Designing a minibinder for a JAB domain-containing protein

How does a small protein cover a greasy surface that has charges scattered around it? The site on our target, a JAB domain-containing protein from a Saprospiraceae bacterium, offers helices rich in leucine and isoleucine, with arginine and aspartate nearby. Nonpolar groups gain from being buried, while charged groups need partners to replace the water they lose.

Target sequence: MNDYKKNVLPEITLKYKSGEFQKISIKDSSEAADLFRKFYDADLIEYREEFLLLLLNRANKTLGYVKVSTGGITGTVADPRIMLTTALISGACSIMISHNHPSGSLYPSNQDIELTKRIAAGAALIDIKLMDHIIITPDSYYSFADHGQL

Starting binder: MSRSPLRLRERPDGTVELIRGDRVIPVPPGSREALAEILEAAADYLPEEARRHFRDIAARLRRAAARARS

Predicted structure:
């Protein structure tokens, strides 16, 4: 079943409870990657692509995270509108996004690059900064910000 | 309960601002249609009351964009 778009809003609402999520500061891409890796299901990180949104407040502390989409056979389907709506509703001042590459391929595809540009441009329209896009592989990570690709 | 008021403010001089909580975000004429598209698309994922609210803001943004072109 890959009809997860029908259930996105209820899942986002359930996962977005600031009282249950520890507020931490993220200082660099290595810390962001470590945090995102905790949100992926360790049993599925090698088998299924997922796209995650991390919400940050004005003090650059985490507010919460949401799973925005899960990948099908042909790749991850992520909707910038869901991400931007969630950021608006949450009161976030900035966001980070992440997806995993089960195959272990570290580098972003052209689609990843274009999606990142769209999300950053849309976030800027609502005064929300996209701080980074982190690709997680089983053994490593890739940061868009570290590579000058934001 | 909700503390996430999203509002649009249109001033007599034609300036348009998006208000999100305590933040005021100017929306220049060239950005209004793009923002409306984002809100219209996002509205499909919201409950009825919030959906109507987002669509109302989007419609106002589109009218403000059209007025700026004329």
């Amino acid at each position: 079943m890959n009809d997860y778009k029908k259930n996105v809003l209820p899942e986002i609402t359930l996962k977005y409870k600031s009282g249950e999520f520890q507020k931490i500061s993220i200082k660099d891409s290595s810390e962001a990657a470590d945090l995102f890796r905790k949100f992926y299901d360790a049993d599925l990180i090698e088998y299924r692509e997922e796209f995650l949104l991390l919400l940050l407040n004005r003090a650059n502390k985490t507010l919460g995270y949401v799973k925005v989409s899960t990948g099908g056979i042909t790749g991850t389907v992520a909707d910038p509108r869901i991400m931007l709506t969630t950021a608006l509703i949450s009161g976030a001042c900035s966001i980070m996004i992440s997806h995993n590459h089960p195959s272990g391929s570290l580098y972003p595809s052209n689609q990843d690059i274009e999606l990142t540009k769209r999300i950053a441009a849309g976030a800027a329209l609502i005064d929300i900064k996209l701080m980074d896009h982190i690709i997680i592989t089983p053994d490593s990570y890739y940061s868009f910000a570290d590579h000058g690709q934001l | 309960m909700s503390r996430s008021p999203l509002r649009l403010r249109e001033r007599p001089d034609g300036t348009v601002e998006l208000i999100r909580g305590d933040r005021v975000i100017p929306v220049p004429p060239g950005s209004r249609e793009a923002l409306a598209e984002i809100l219209e698309a996002a509205a499909d994922y919201l409950p009825e009351e919030a959906r109507r609210h987002f669509r109302d803001i989007a419609a106002r943004l589109r009218r403000a964009a059209a007025r700026a072109r004329s």

At the start, the binder's first helix sets I38, A41, A42 and Y45 against target L84, R81, T85 and I82, respectively. Binder R20, D22, R23 and I25, on two strands and their connecting loop, meet the region around target R58, L88 and D127.

All structures and binding outcomes here come from computation, and none is measured. Each step makes one or two swaps in the parent sequence, the best binder so far.

Step 1. R20->N in the second strand and A41->Q in the first helix are together predicted to be harmful. In the parent, binder R20 lies against target L88 and I128 and hydrogen-bonds to the backbone of target A92, while A41 meets target R81. The variant cannot be placed reliably. Asparagine may be too short to replace arginine, but either swap could be responsible.

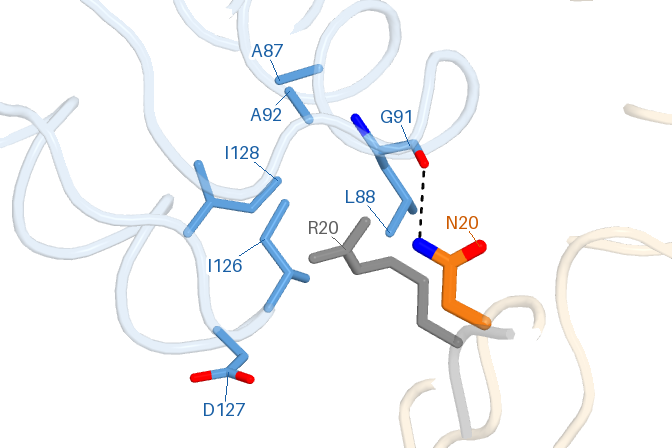
R20->N near target L88, A92 and I128, with the old side chain gray, the new one orange and target residues blue. Dashes in these pictures mark polar contacts in a single prediction; a bond that most other predictions lack is treated as absent in the text.

Step 2. With I25->E in the third strand and L46->I in a loop, the design scores below the parent sequence. The original residues touch target D127 and T85, respectively, and the variant has no dependable docking. Glutamate could be repelled by that aspartate, though its effect is not isolated.

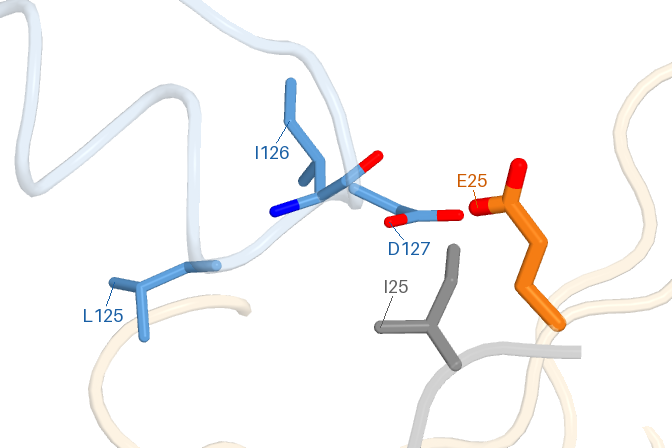
I25->E beside target L125, I126 and D127.

Step 3. E33->D and A41->G, both in the first helix, are predicted to boost binding. Position 33 makes no lasting contact either way, and glycine only grazes target R81, where alanine rested. The binder shifts, and its R20 gains a hydrogen bond to the backbone of target L88. Losing a methyl group may let the helix resettle, but the credit belongs to the pair. Both swaps are carried forward.

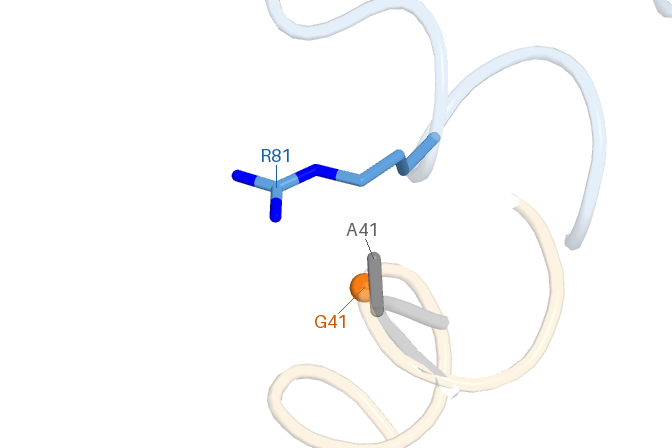
A41->G next to target R81.

Step 4. A42->I, in the first helix, is expected to reduce affinity. Alanine sits against target T85, whereas the isoleucine variant yields no trustworthy complex. A branched side chain may be hard to accommodate as the helix sits in this parent.

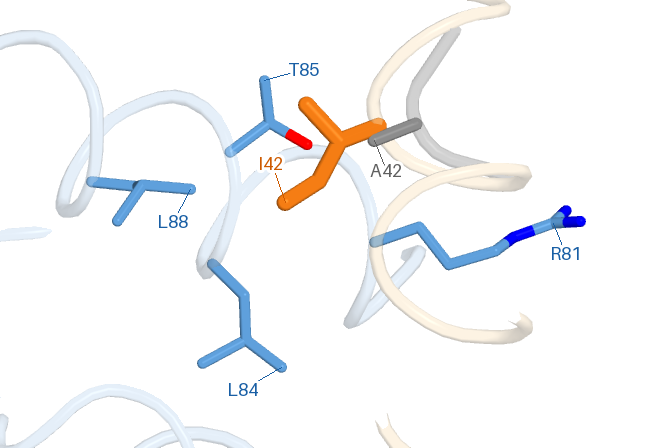
A42->I, overlaid on the parent's pose, near target L84, T85 and L88.

Step 5. Y45->F, in the first helix, is predicted to be harmless, with no clear gain. Tyrosine touches target D79 and I82 and hydrogen-bonds to the aspartate. Phenylalanine lacks the hydroxyl for that bond and lies against target R81 and I82, so ring packing may make up the difference. The parent keeps tyrosine.

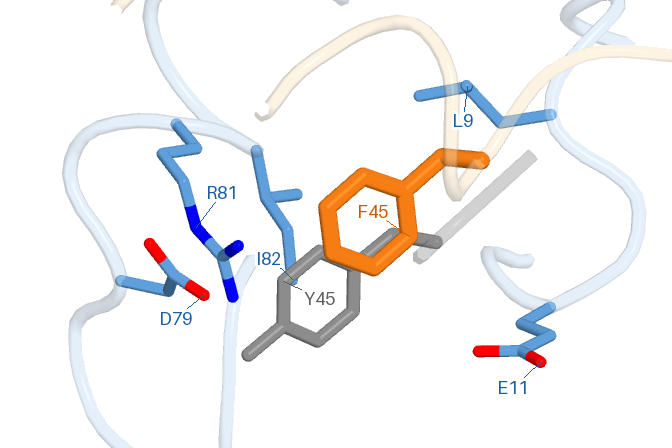
Y45->F among target D79, R81 and I82.

Step 6. S31->R, in the first helix, scores about level with the parent sequence. Serine only brushes target L125, while the longer arginine rests on it and the binder shifts. The added contact brings no evident benefit, and the swap is not kept.

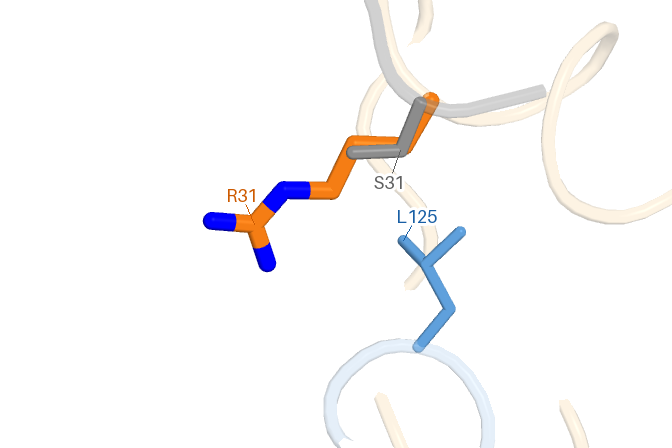
S31->R beside target L125.

Step 7. A42->L makes the design far less likely to bind, by the model. Alanine's contact with target T85 gives way to a complex too uncertain to interpret. Taken with step 4, this suggests that the current parent has trouble fitting extra bulk here, even when it is nonpolar.

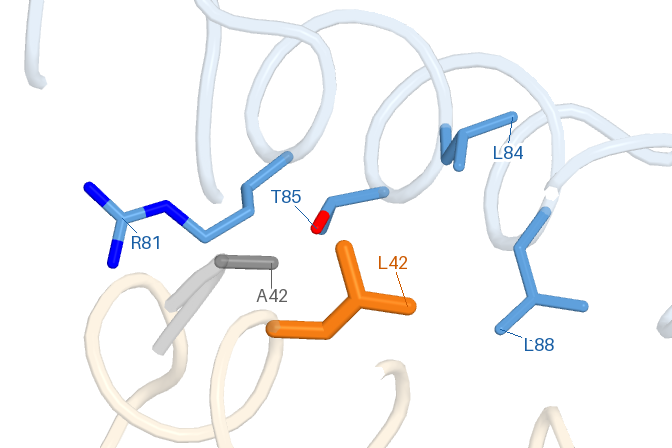
A42->L facing target L84, T85 and L88.

Step 8. A34->Y and A42->R, both in the first helix, are predicted to diminish binding sharply. In the parent, A34 skims target L125 and A42 meets target T85, but the variant finds no convincing placement. Crowding by either large side chain is plausible, as is repulsion between the new arginine and target R81.

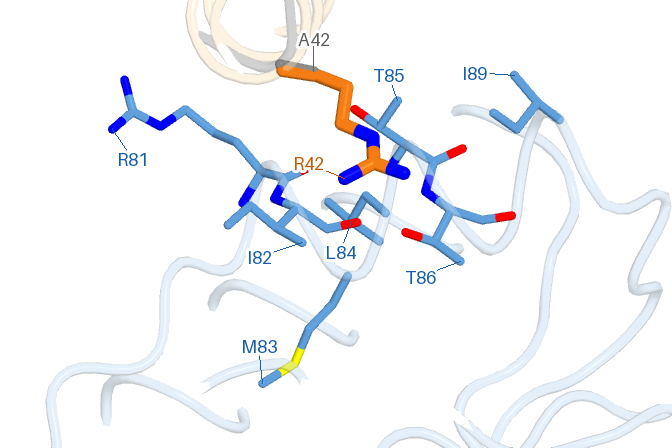
A42->R, superimposed on the parent's pose, near target R81, L84 and T85.

Step 9. L39->I, in the first helix, leaves predicted binding about the same. A faint contact with target L88 disappears and the binder moves. Its R20 gains a hydrogen bond to the backbone of target A87, while L35 and Y45 settle against target L125 and I12, respectively. New contacts need not add up to an advantage, and the parent stands.

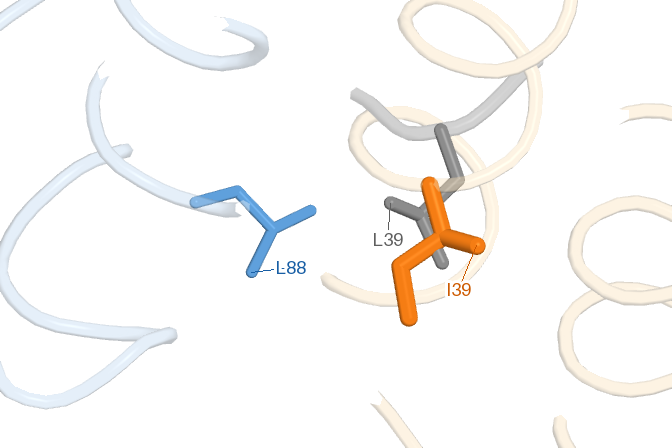
L39->I near target L88.

Step 10. I38->A, in the first helix, scores far below the parent sequence. Isoleucine covers target L84 and G122, and with alanine no reliable complex emerges. Glycine has no side chain, so target G122 probably leaves a hollow that a methyl group cannot fill.

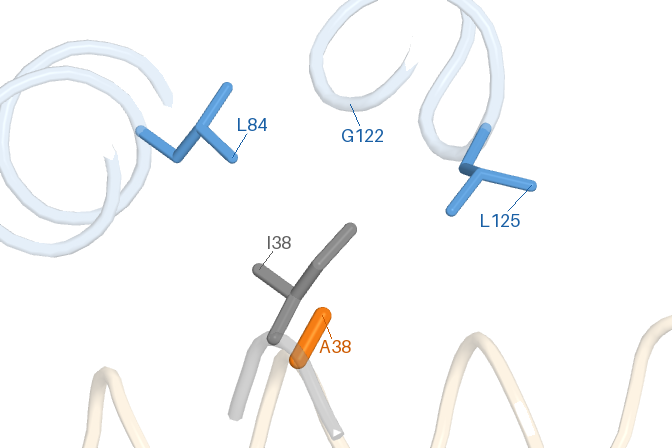
I38->A opposite target L84, G122 and L125.

Step 11. L35->N, in the first helix, is predicted to be very harmful. Leucine only lightly touches target L125 and I126, yet the variant cannot be docked with confidence. A polar amide may suit this greasy patch poorly, or it may weaken the binder's own helix.

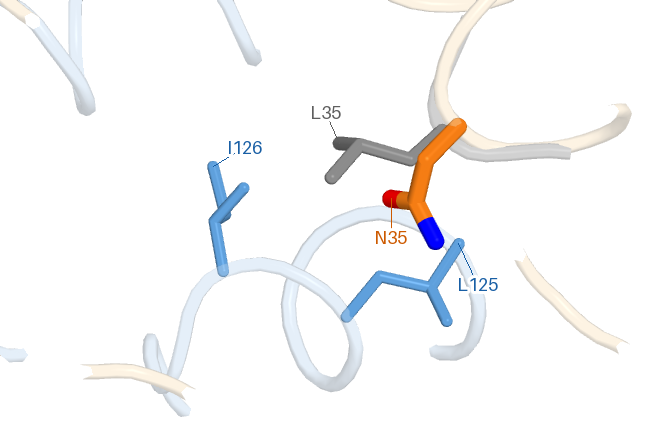
L35->N, laid onto the parent's pose, beside target L125 and I126.

Step 12. I38->L is expected to enhance affinity greatly. Isoleucine contacts target L84 and G122, whereas leucine contacts target G122 and L125. Binder R20 also gains a hydrogen bond to the backbone of target A87. The two side chains are the same size, so the likely cause is shape: leucine branches farther from the backbone, which may suit both the hollow and the helix. The swap joins the parent sequence.

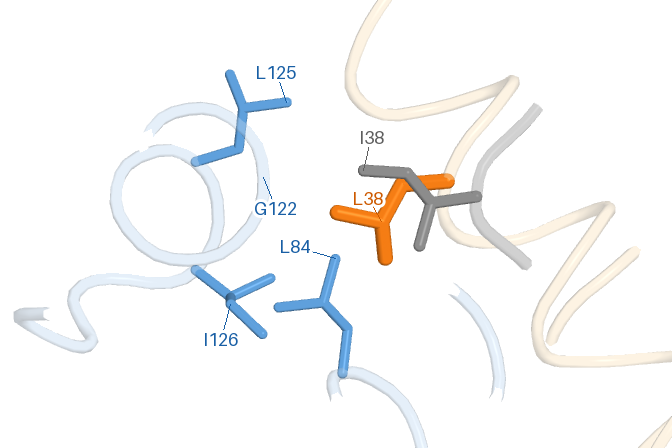
I38->L among target L84, G122, L125 and I126.

Step 13. S31->D together with A42->I makes the design more likely to bind, by the model. Aspartate rests on target L125, which serine hardly reached, and isoleucine extends alanine's contact with target T85 to target L88. Binder R23 now touches target R58. Meanwhile, R20 and R23 lose hydrogen bonds to the backbones of target A87 and D127, respectively, and I25 leaves target I126. A42->I alone was unfavorable in step 4, so L38, D31 or both may change how it fits. Neither swap can claim the gain alone, and both are kept.

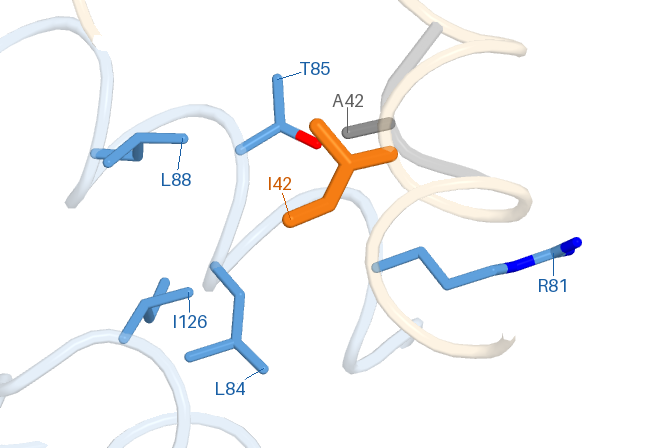
A42->I against target L84, T85 and L88.

Step 14. P5->L, in a loop near the binder's N terminus, is predicted to be helpful. Proline has no consistent partner on the target, while leucine reaches target I89. This probably extends the buried nonpolar surface, and the swap is carried forward.

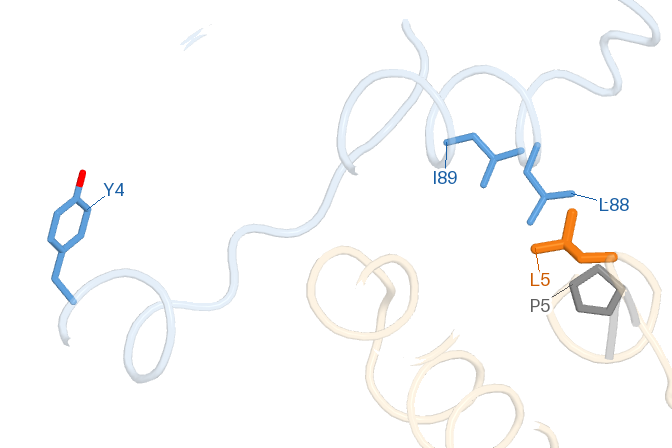
P5->L near target Y4, L88 and I89.

Step 15. L38->A is expected to reduce affinity severely. Leucine spans target G122, L125 and I126, but alanine keeps only a glancing touch on L125. Binder L18 also loses target I126, and I42 loses target L88. As in step 10, alanine seems too small, and here the damage spreads to other contacts.

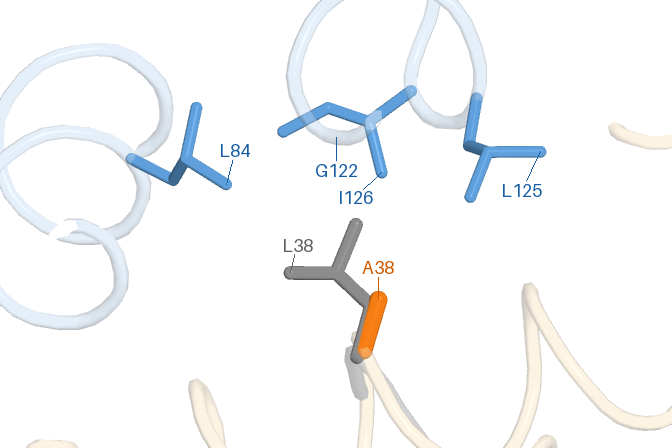
L38->A opposite target G122, L125 and I126.

Step 16. L18->G in the second strand and I25->L in the third score far below the parent sequence. Glycine gives up the contact with target I126, while L25 touches that residue as well as target D127. Binder L6 and Y45 lose target L88 and T85, respectively. Glycine may leave a cavity and loosen the strand, although the two swaps are not tested apart.

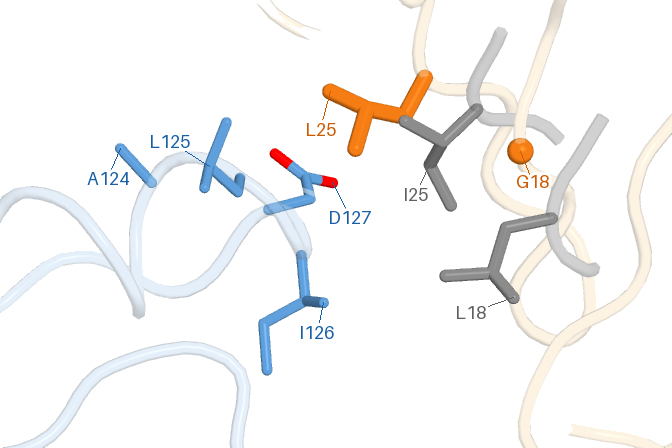
L18->G and I25->L near target I126 and D127.

Step 17. R20->Q is predicted to diminish binding greatly. Arginine lies along target L88 and I128 and hydrogen-bonds to the backbones of target A92 and D127, whereas glutamine merely grazes target L88 and I126. The binder shifts: its D22 loses a salt bridge with target R58, and L18 and L38 come away from target I126. A new hydrogen bond from binder R23 to the backbone of target D127 does not compensate. Arginine's reach and hydrogen-bond donors appear to hold this region in register.

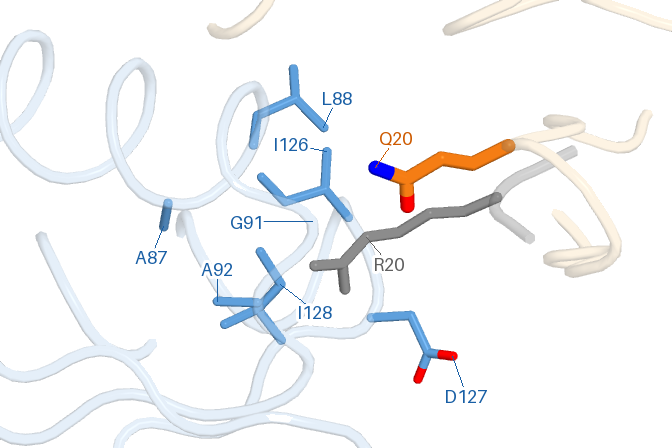
R20->Q among target L88, A92, D127 and I128.

Step 18. L35->R leaves the design much less likely to bind, by the model. Leucine sits against target L125 in this parent, and the arginine variant has no credible placement. As with asparagine in step 11, the likely problem is a polar group where a nonpolar one fits.

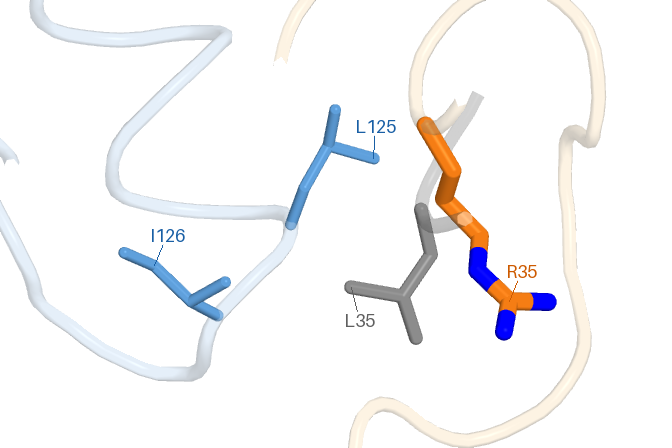
L35->R beside target L125 and I126.

The best design overall is the one from step 14, carrying P5->L, S31->D, E33->D, I38->L, A41->G and A42->I. It scores far above the start, and its interface is predicted with confidence.

Final binder: MSRSLLRLRERPDGTVELIRGDRVIPVPPGDRDALAELLEGIADYLPEEARRHFRDIAARLRRAAARARS

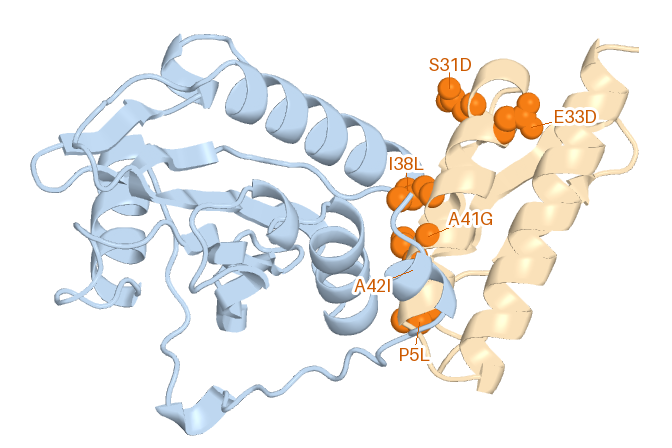
The final complex, with the target pale blue, the binder pale orange and side chains that differ from the start as orange spheres.

What does this target want? The predictions favor well-shaped nonpolar side chains over its helices. Binder position 38 does best with leucine against target G122, L125 and I126, flanked by leucines at 35 and 18. Leucine at 5 extends the cover to target I89. Isoleucine at 42, on target T85 and L88, is favored only in the design that also has L38 and D31. At 45, either tyrosine or phenylalanine serves against target I82.

Among polar groups, the predictions favor arginine at binder position 20, bonding to the target's loop backbone. Binder D22 and R23 form salt bridges with target R58 and D127, though neither is tested by a swap. The modelled results argue against alanine at 38, polar residues at 35, a shorter side chain at 20, and bulk at 42 without regard to its surroundings. Glycine at 18 and glutamate at 25 also look risky, but that evidence comes only from paired swaps.